Student: Which surface does this nanobody cover on its target, a polymerase nucleotidyl transferase domain-containing protein from candidate division MSBL1?

Target: MGRIEEEHAENVEDIILYGSYARGEADAESDVDVLIVWNGNLSEGREQIAELATEALLEHDVIVSPKVVSPKNYEEMKKSGLPFMENVRQEGIKIG

Starting nanobody: EVQLVESGGGLVQAGGSLRLSCVASGITSSLPFMAWYRQPPGNERDWVATIFVSLKLYADSVKGRFTVSRDNAKNTLYLQMNSLEPEDTATYYCWDPPRNIWGQGTLVTVSS

Tutor: A largely hydrophobic patch: target I15, V32, V34 and V64 on strands, A9, Y21, L52, E55, A56 and H60 on helices, and V62, I93, I95 and G96 in loops. Numbering is sequential along each chain. The structures and the effect of each substitution are computed, not measured.

Student: What does S30R/F52L/V53I do to the nanobody?

Tutor: It ranks lower than the start. Binder I53 adds target V64, but the leucine replacing F52 keeps only target I15, losing V34 and L52. That shrinkage may matter, though no substitution is isolated.

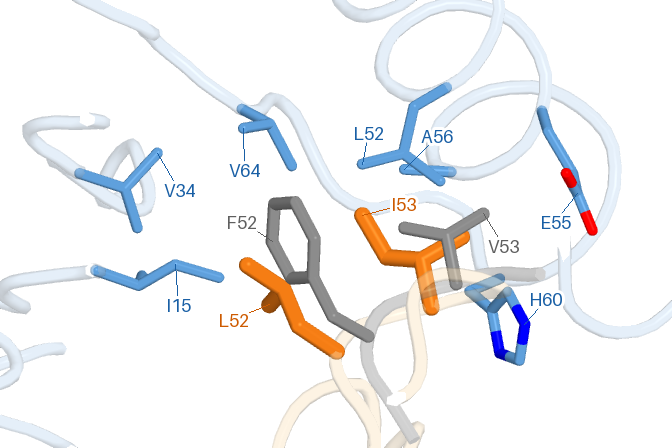
V53I and F52L near target I15, V34 and V64, with old side chains gray, new ones orange and target residues blue. Here and below, any dashes link polar atoms that lie close in one sampled model; a bond that most other predictions lack is treated as absent in the text.

Student: And V53N/P98L?

Tutor: It ranks level with the start. Binder N53 hydrogen-bonds to target H60 and the L52 backbone, and binder L98 adds target V32. Binder F52 loses target I15 and V34, perhaps offsetting that.

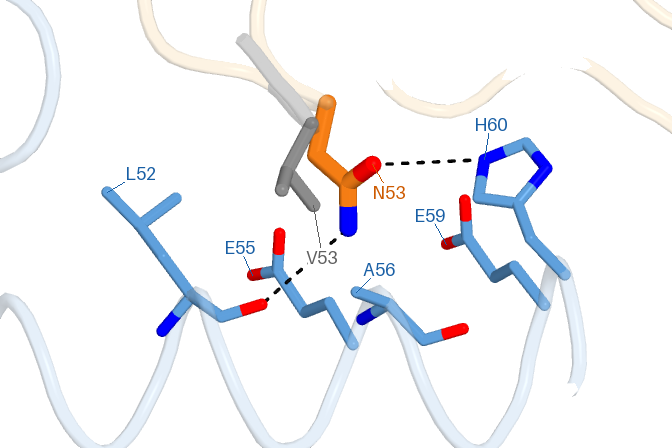
V53N beside target L52, E55 and H60.

Student: What about S29Y/P98K?

Tutor: It is predicted to be harmless. Binder Y29 finds no stable partner, while K98 rests against target Y21 as proline does, plausibly through lysine's hydrocarbon stem.

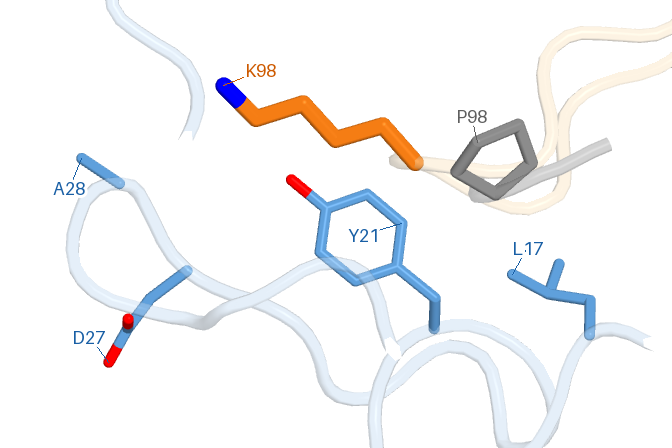
P98K near target L17 and Y21.

Student: How does V53A/L55I fare?

Tutor: A predicted loss. Binder V53 contacts target L52, E55 and A56, whereas the shorter alanine only grazes A56. Binder I55 also gives up target A9, so thinner helix coverage may be responsible.

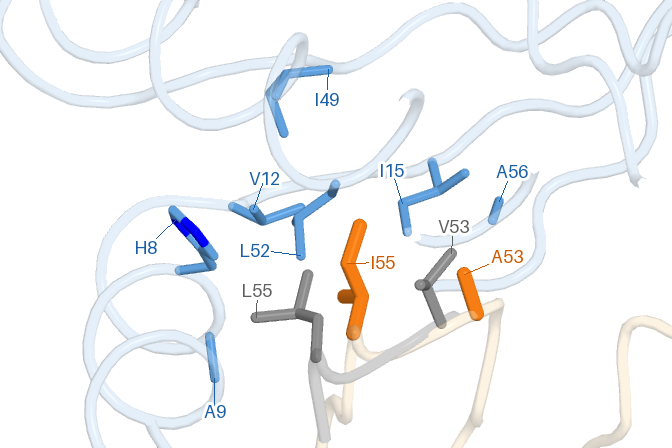
L55I and V53A near target A9, L52 and A56.

Student: And V53K/P97L?

Tutor: It is expected to hurt. Binder K53 gains a salt bridge to target E59 and a hydrogen bond to H60, but leaves L52 and A56. Binder L97 keeps target I95, while F52 loses target I15 and V34. The polar gains seem insufficient compensation.

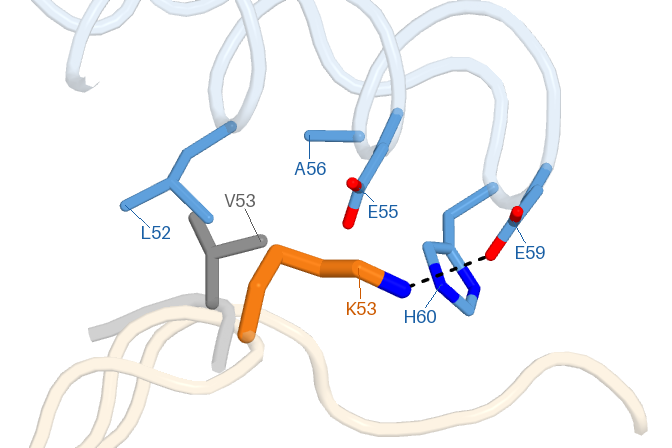
V53K beside target E55, E59 and H60.

Student: What happens with P32R/L57F?

Tutor: A large predicted loss. In the start, binder P32 meets target H60 and V62, and binder L57 meets target A9, I15 and G96. The variant cannot be placed reliably, so its contacts offer no explanation.

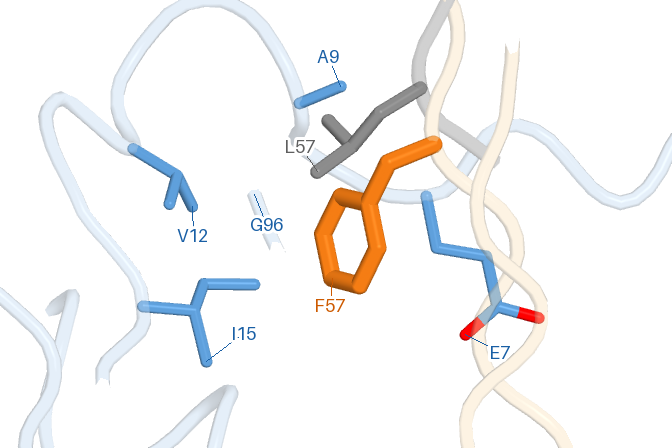
L57F near target A9, V12 and I15.

Student: And L31I/S54G?

Tutor: The ranking hardly moves. Binder position 31 only brushes target H60 either way. Glycine removes binder S54's hydrogen bond to target E55, suggesting that bond is dispensable.

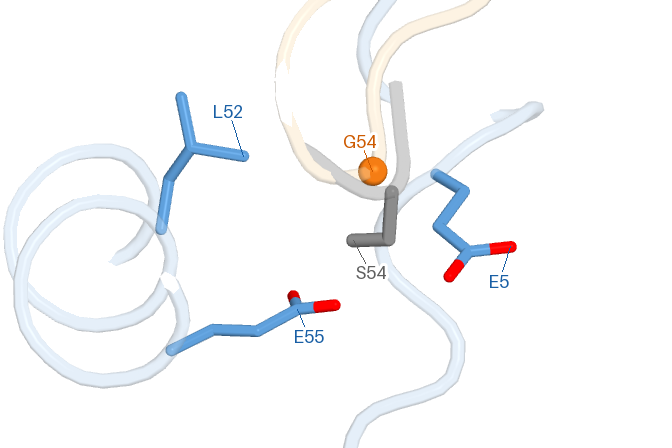
S54G near target E5, L52 and E55.

Student: What about F33V/T50F?

Tutor: This variant ranks lower. Shrinking binder F33 forfeits target V32 and V64. Binder F50 cannot make threonine's hydrogen bond to the target I95 backbone, and takes over target I15 from binder F52 and L57, apparently redistributing packing instead of adding it.

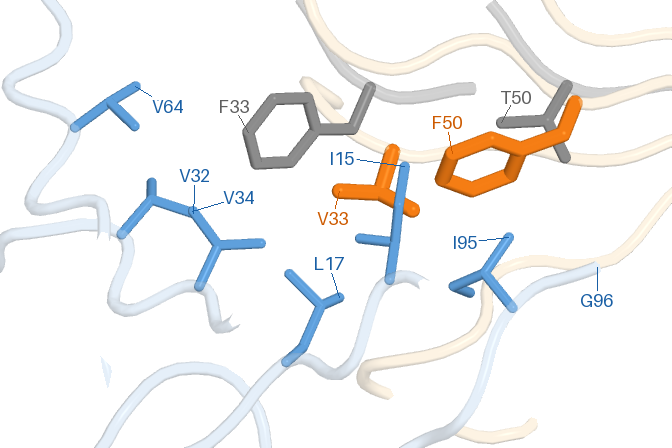
T50F and F33V among target I15, V32, V64 and I95.

Student: And F33V/V53K?

Tutor: It is predicted to be very harmful. No trustworthy arrangement emerges, so blaming lost hydrophobic packing on both the target's strands and its helix is only an inference.

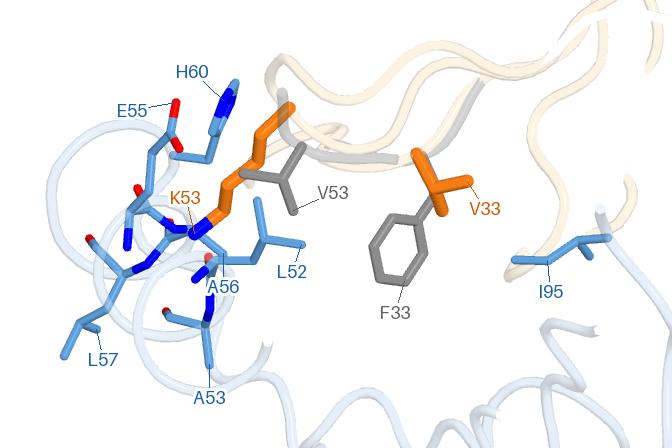
V53K and F33V, laid onto the earlier design's pose, near target E55, H60 and I95.

Student: How about S30R/V53I/P97A?

Tutor: No real change is predicted. Binder R30 trades serine's hydrogen bond to target H60 for contact with V62, binder I53 keeps valine's partners, and A97 leaves target I95. The exchanges may simply balance.

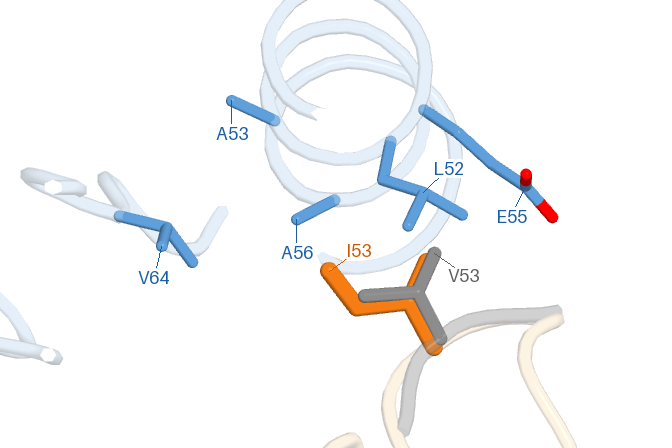
V53I beside target L52, E55 and A56.

Student: What does P32Q/L57H/P97A do?

Tutor: It is predicted to be harmful. Binder Q32 hydrogen-bonds to target H60 but loses V62. Binder H57 bonds to the target V12 backbone, giving up leucine's packing against A9, I15 and G96, and binder A97 again leaves target I95. Polar side chains may suit these hydrophobic spots poorly, though the three effects aren't separated.

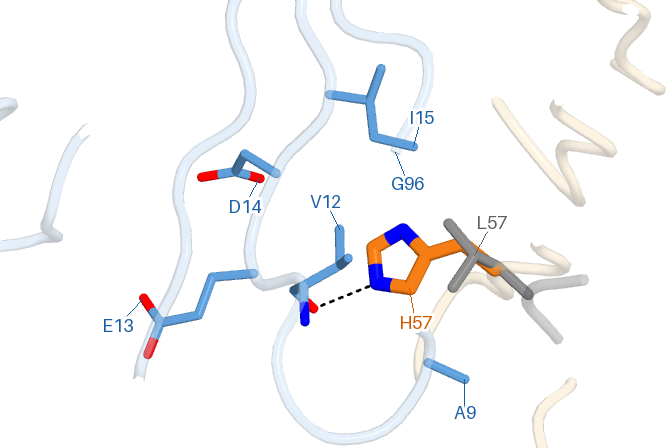
L57H near target A9, V12, I15 and G96.

Student: And S30R/P98L?

Tutor: A predicted gain, making this the best design so far. Binder R30 leaves target H60 to hydrogen-bond with the backbones of A28 and D61. Binder L98 extends proline's contact with target Y21 to L17 and V32, a hydrophobic cluster suited to leucine. Either substitution could contribute.

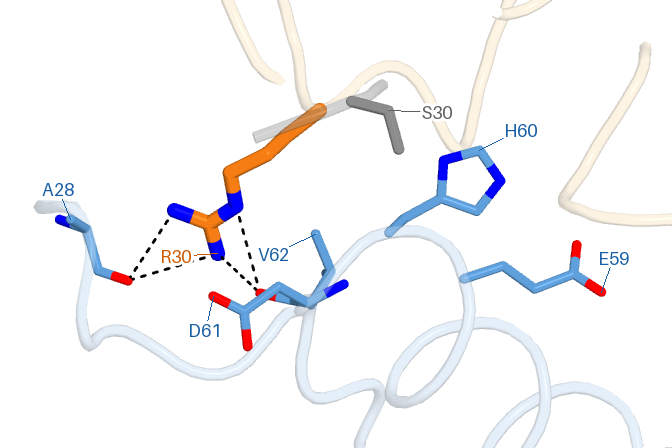
S30R near target A28, D61 and V62.

Student: What does F52L/V53I do on that background?

Tutor: It is expected to be neutral. Binder L52 keeps target I15 but loses target L52 and V64, while binder I53 preserves valine's helix contacts. The aromatic ring appears dispensable here.

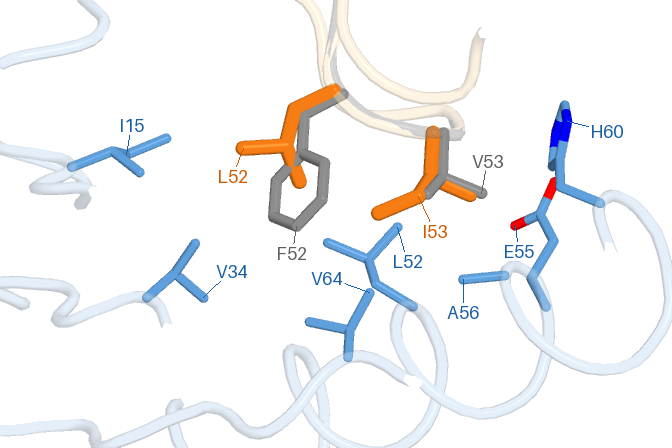
V53I and F52L near target I15, L52 and V64.

Student: And F52L/V53I/K56P?

Tutor: It ranks higher, and all three join S30R/P98L in the best design so far. Only K56P distinguishes it from the previous variant, yet lysine and proline both merely skim target A9. Contacts don't explain the gain; proline might stiffen the binder's CDR2 loop.

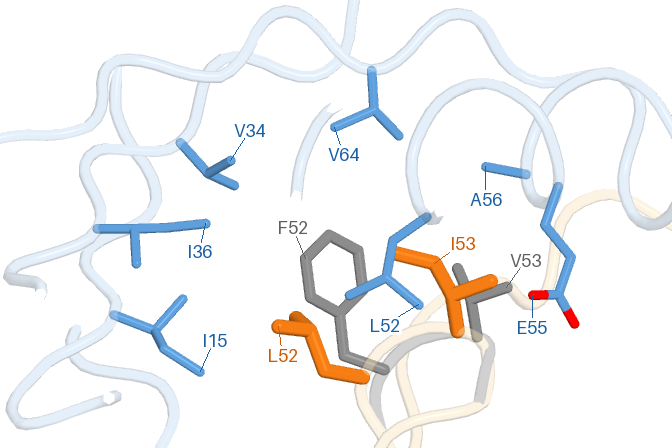
V53I and F52L near target I15, E55 and A56.

Student: What about F33P/L57R?

Tutor: That pair is expected to hurt. Binder R57 leaves target A9 and hydrogen-bonds to the backbones of V12, E13 and G96. But binder P33 loses phenylalanine's packing against target V32, V34 and I95, which may outweigh those bonds.

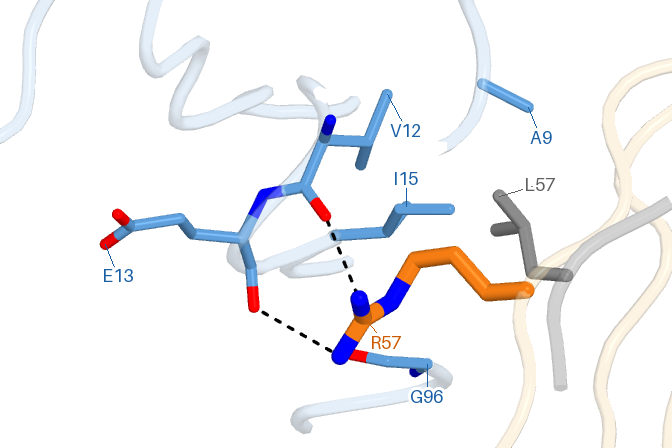
L57R beside target V12, E13 and G96.

Student: And F33W/T50G?

Tutor: It ranks far lower than the best design so far. Binder W33 swaps target V32 for I15, which binder L57 loses, and G50 drops threonine's faint contact with target I95 and G96. Tryptophan might crowd its neighbors, or glycine loosen the strand; the effects aren't separated.

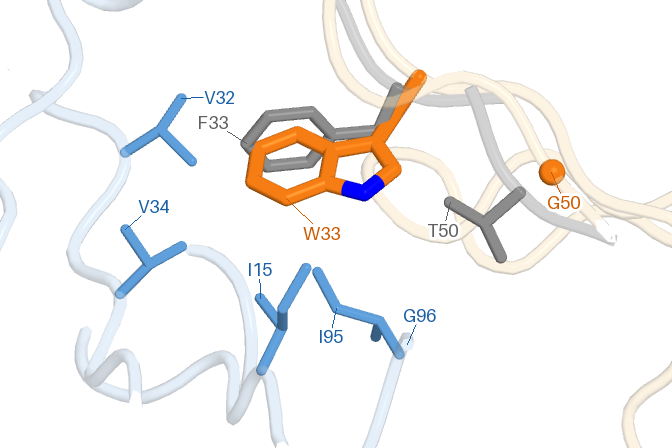
F33W and T50G among target I15, V32 and I95.

Student: How does F33N/P56K/L98I do?

Tutor: The predicted loss is large. Small, polar N33 in the binder has no steady hold on target V32, V34 or I95, and binder I98 misses target L17. The apparently helpful proline at binder position 56 goes too, so blame may be shared.

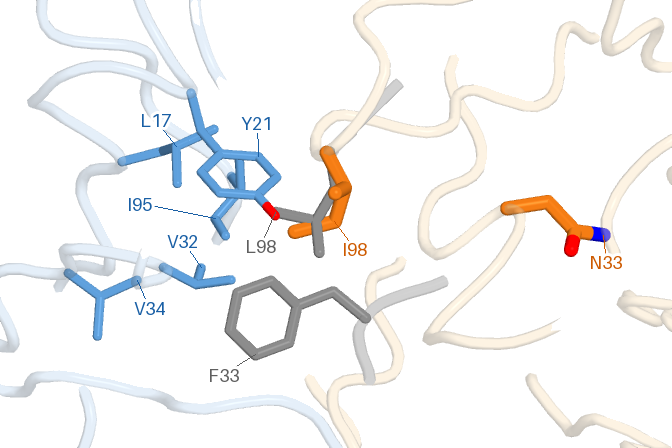
L98I and F33N near target L17, Y21 and V32.

Student: And P32L/P97A?

Tutor: It is predicted to be helpful, and both substitutions are kept. Their partners stay the same: target H60 and V62 for binder L32, target I95 for A97. Elsewhere, binder F33 gains target V64 and binder Y37 hydrogen-bonds to the target G96 backbone, while binder R70 loses its bond to target H60. Removing the prolines may let the loops settle differently.

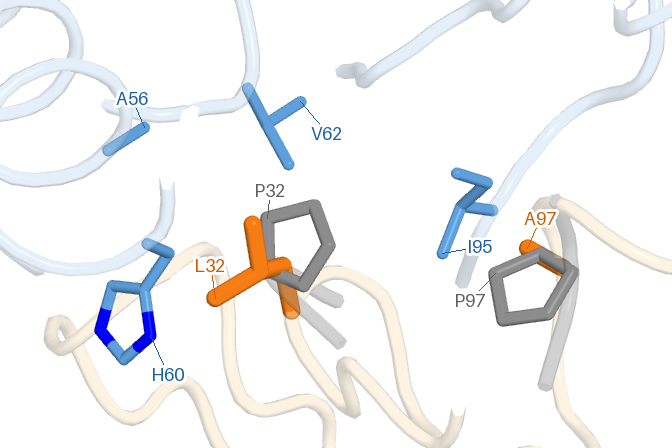
P32L and P97A near target H60, V62 and I95.

Student: Which design is best overall?

Tutor: The one carrying S30R/P32L/F52L/V53I/K56P/P97A/P98L. It ranks far higher than the start, with a confidently predicted interface.

Its sequence: EVQLVESGGGLVQAGGSLRLSCVASGITSRLLFMAWYRQPPGNERDWVATILISLPLYADSVKGRFTVSRDNAKNTLYLQMNSLEPEDTATYYCWDALRNIWGQGTLVTVSS

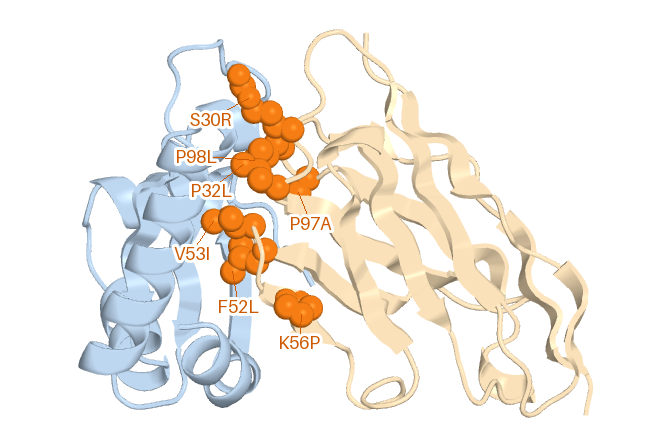
The final complex, with the target pale blue, the binder pale orange and side chains differing from the start as orange spheres.

Student: So what does this target want from a binder?

Tutor: The predictions favor broad, well-fitted hydrophobic coverage. That means phenylalanine at binder 33 over target V32, V64 and I95; valine or isoleucine at 53 against target L52, E55 and A56; and leucines at 55 and 57 around target A9. Binder W47 and W95 cover the target's C-terminal tail, and leucine at 52 can suffice against target I15.

They also favor proline at binder 56, binder L32 paired with A97, and binder R30 paired with L98, whose side chain reaches target L17, Y21 and V32.

They disfavor replacing binder F33 or L57, or putting alanine or lysine at 53, although each such substitution comes with others. They also argue against trading hydrophobic packing for hydrogen bonds or salt bridges: here, that exchange at best breaks even.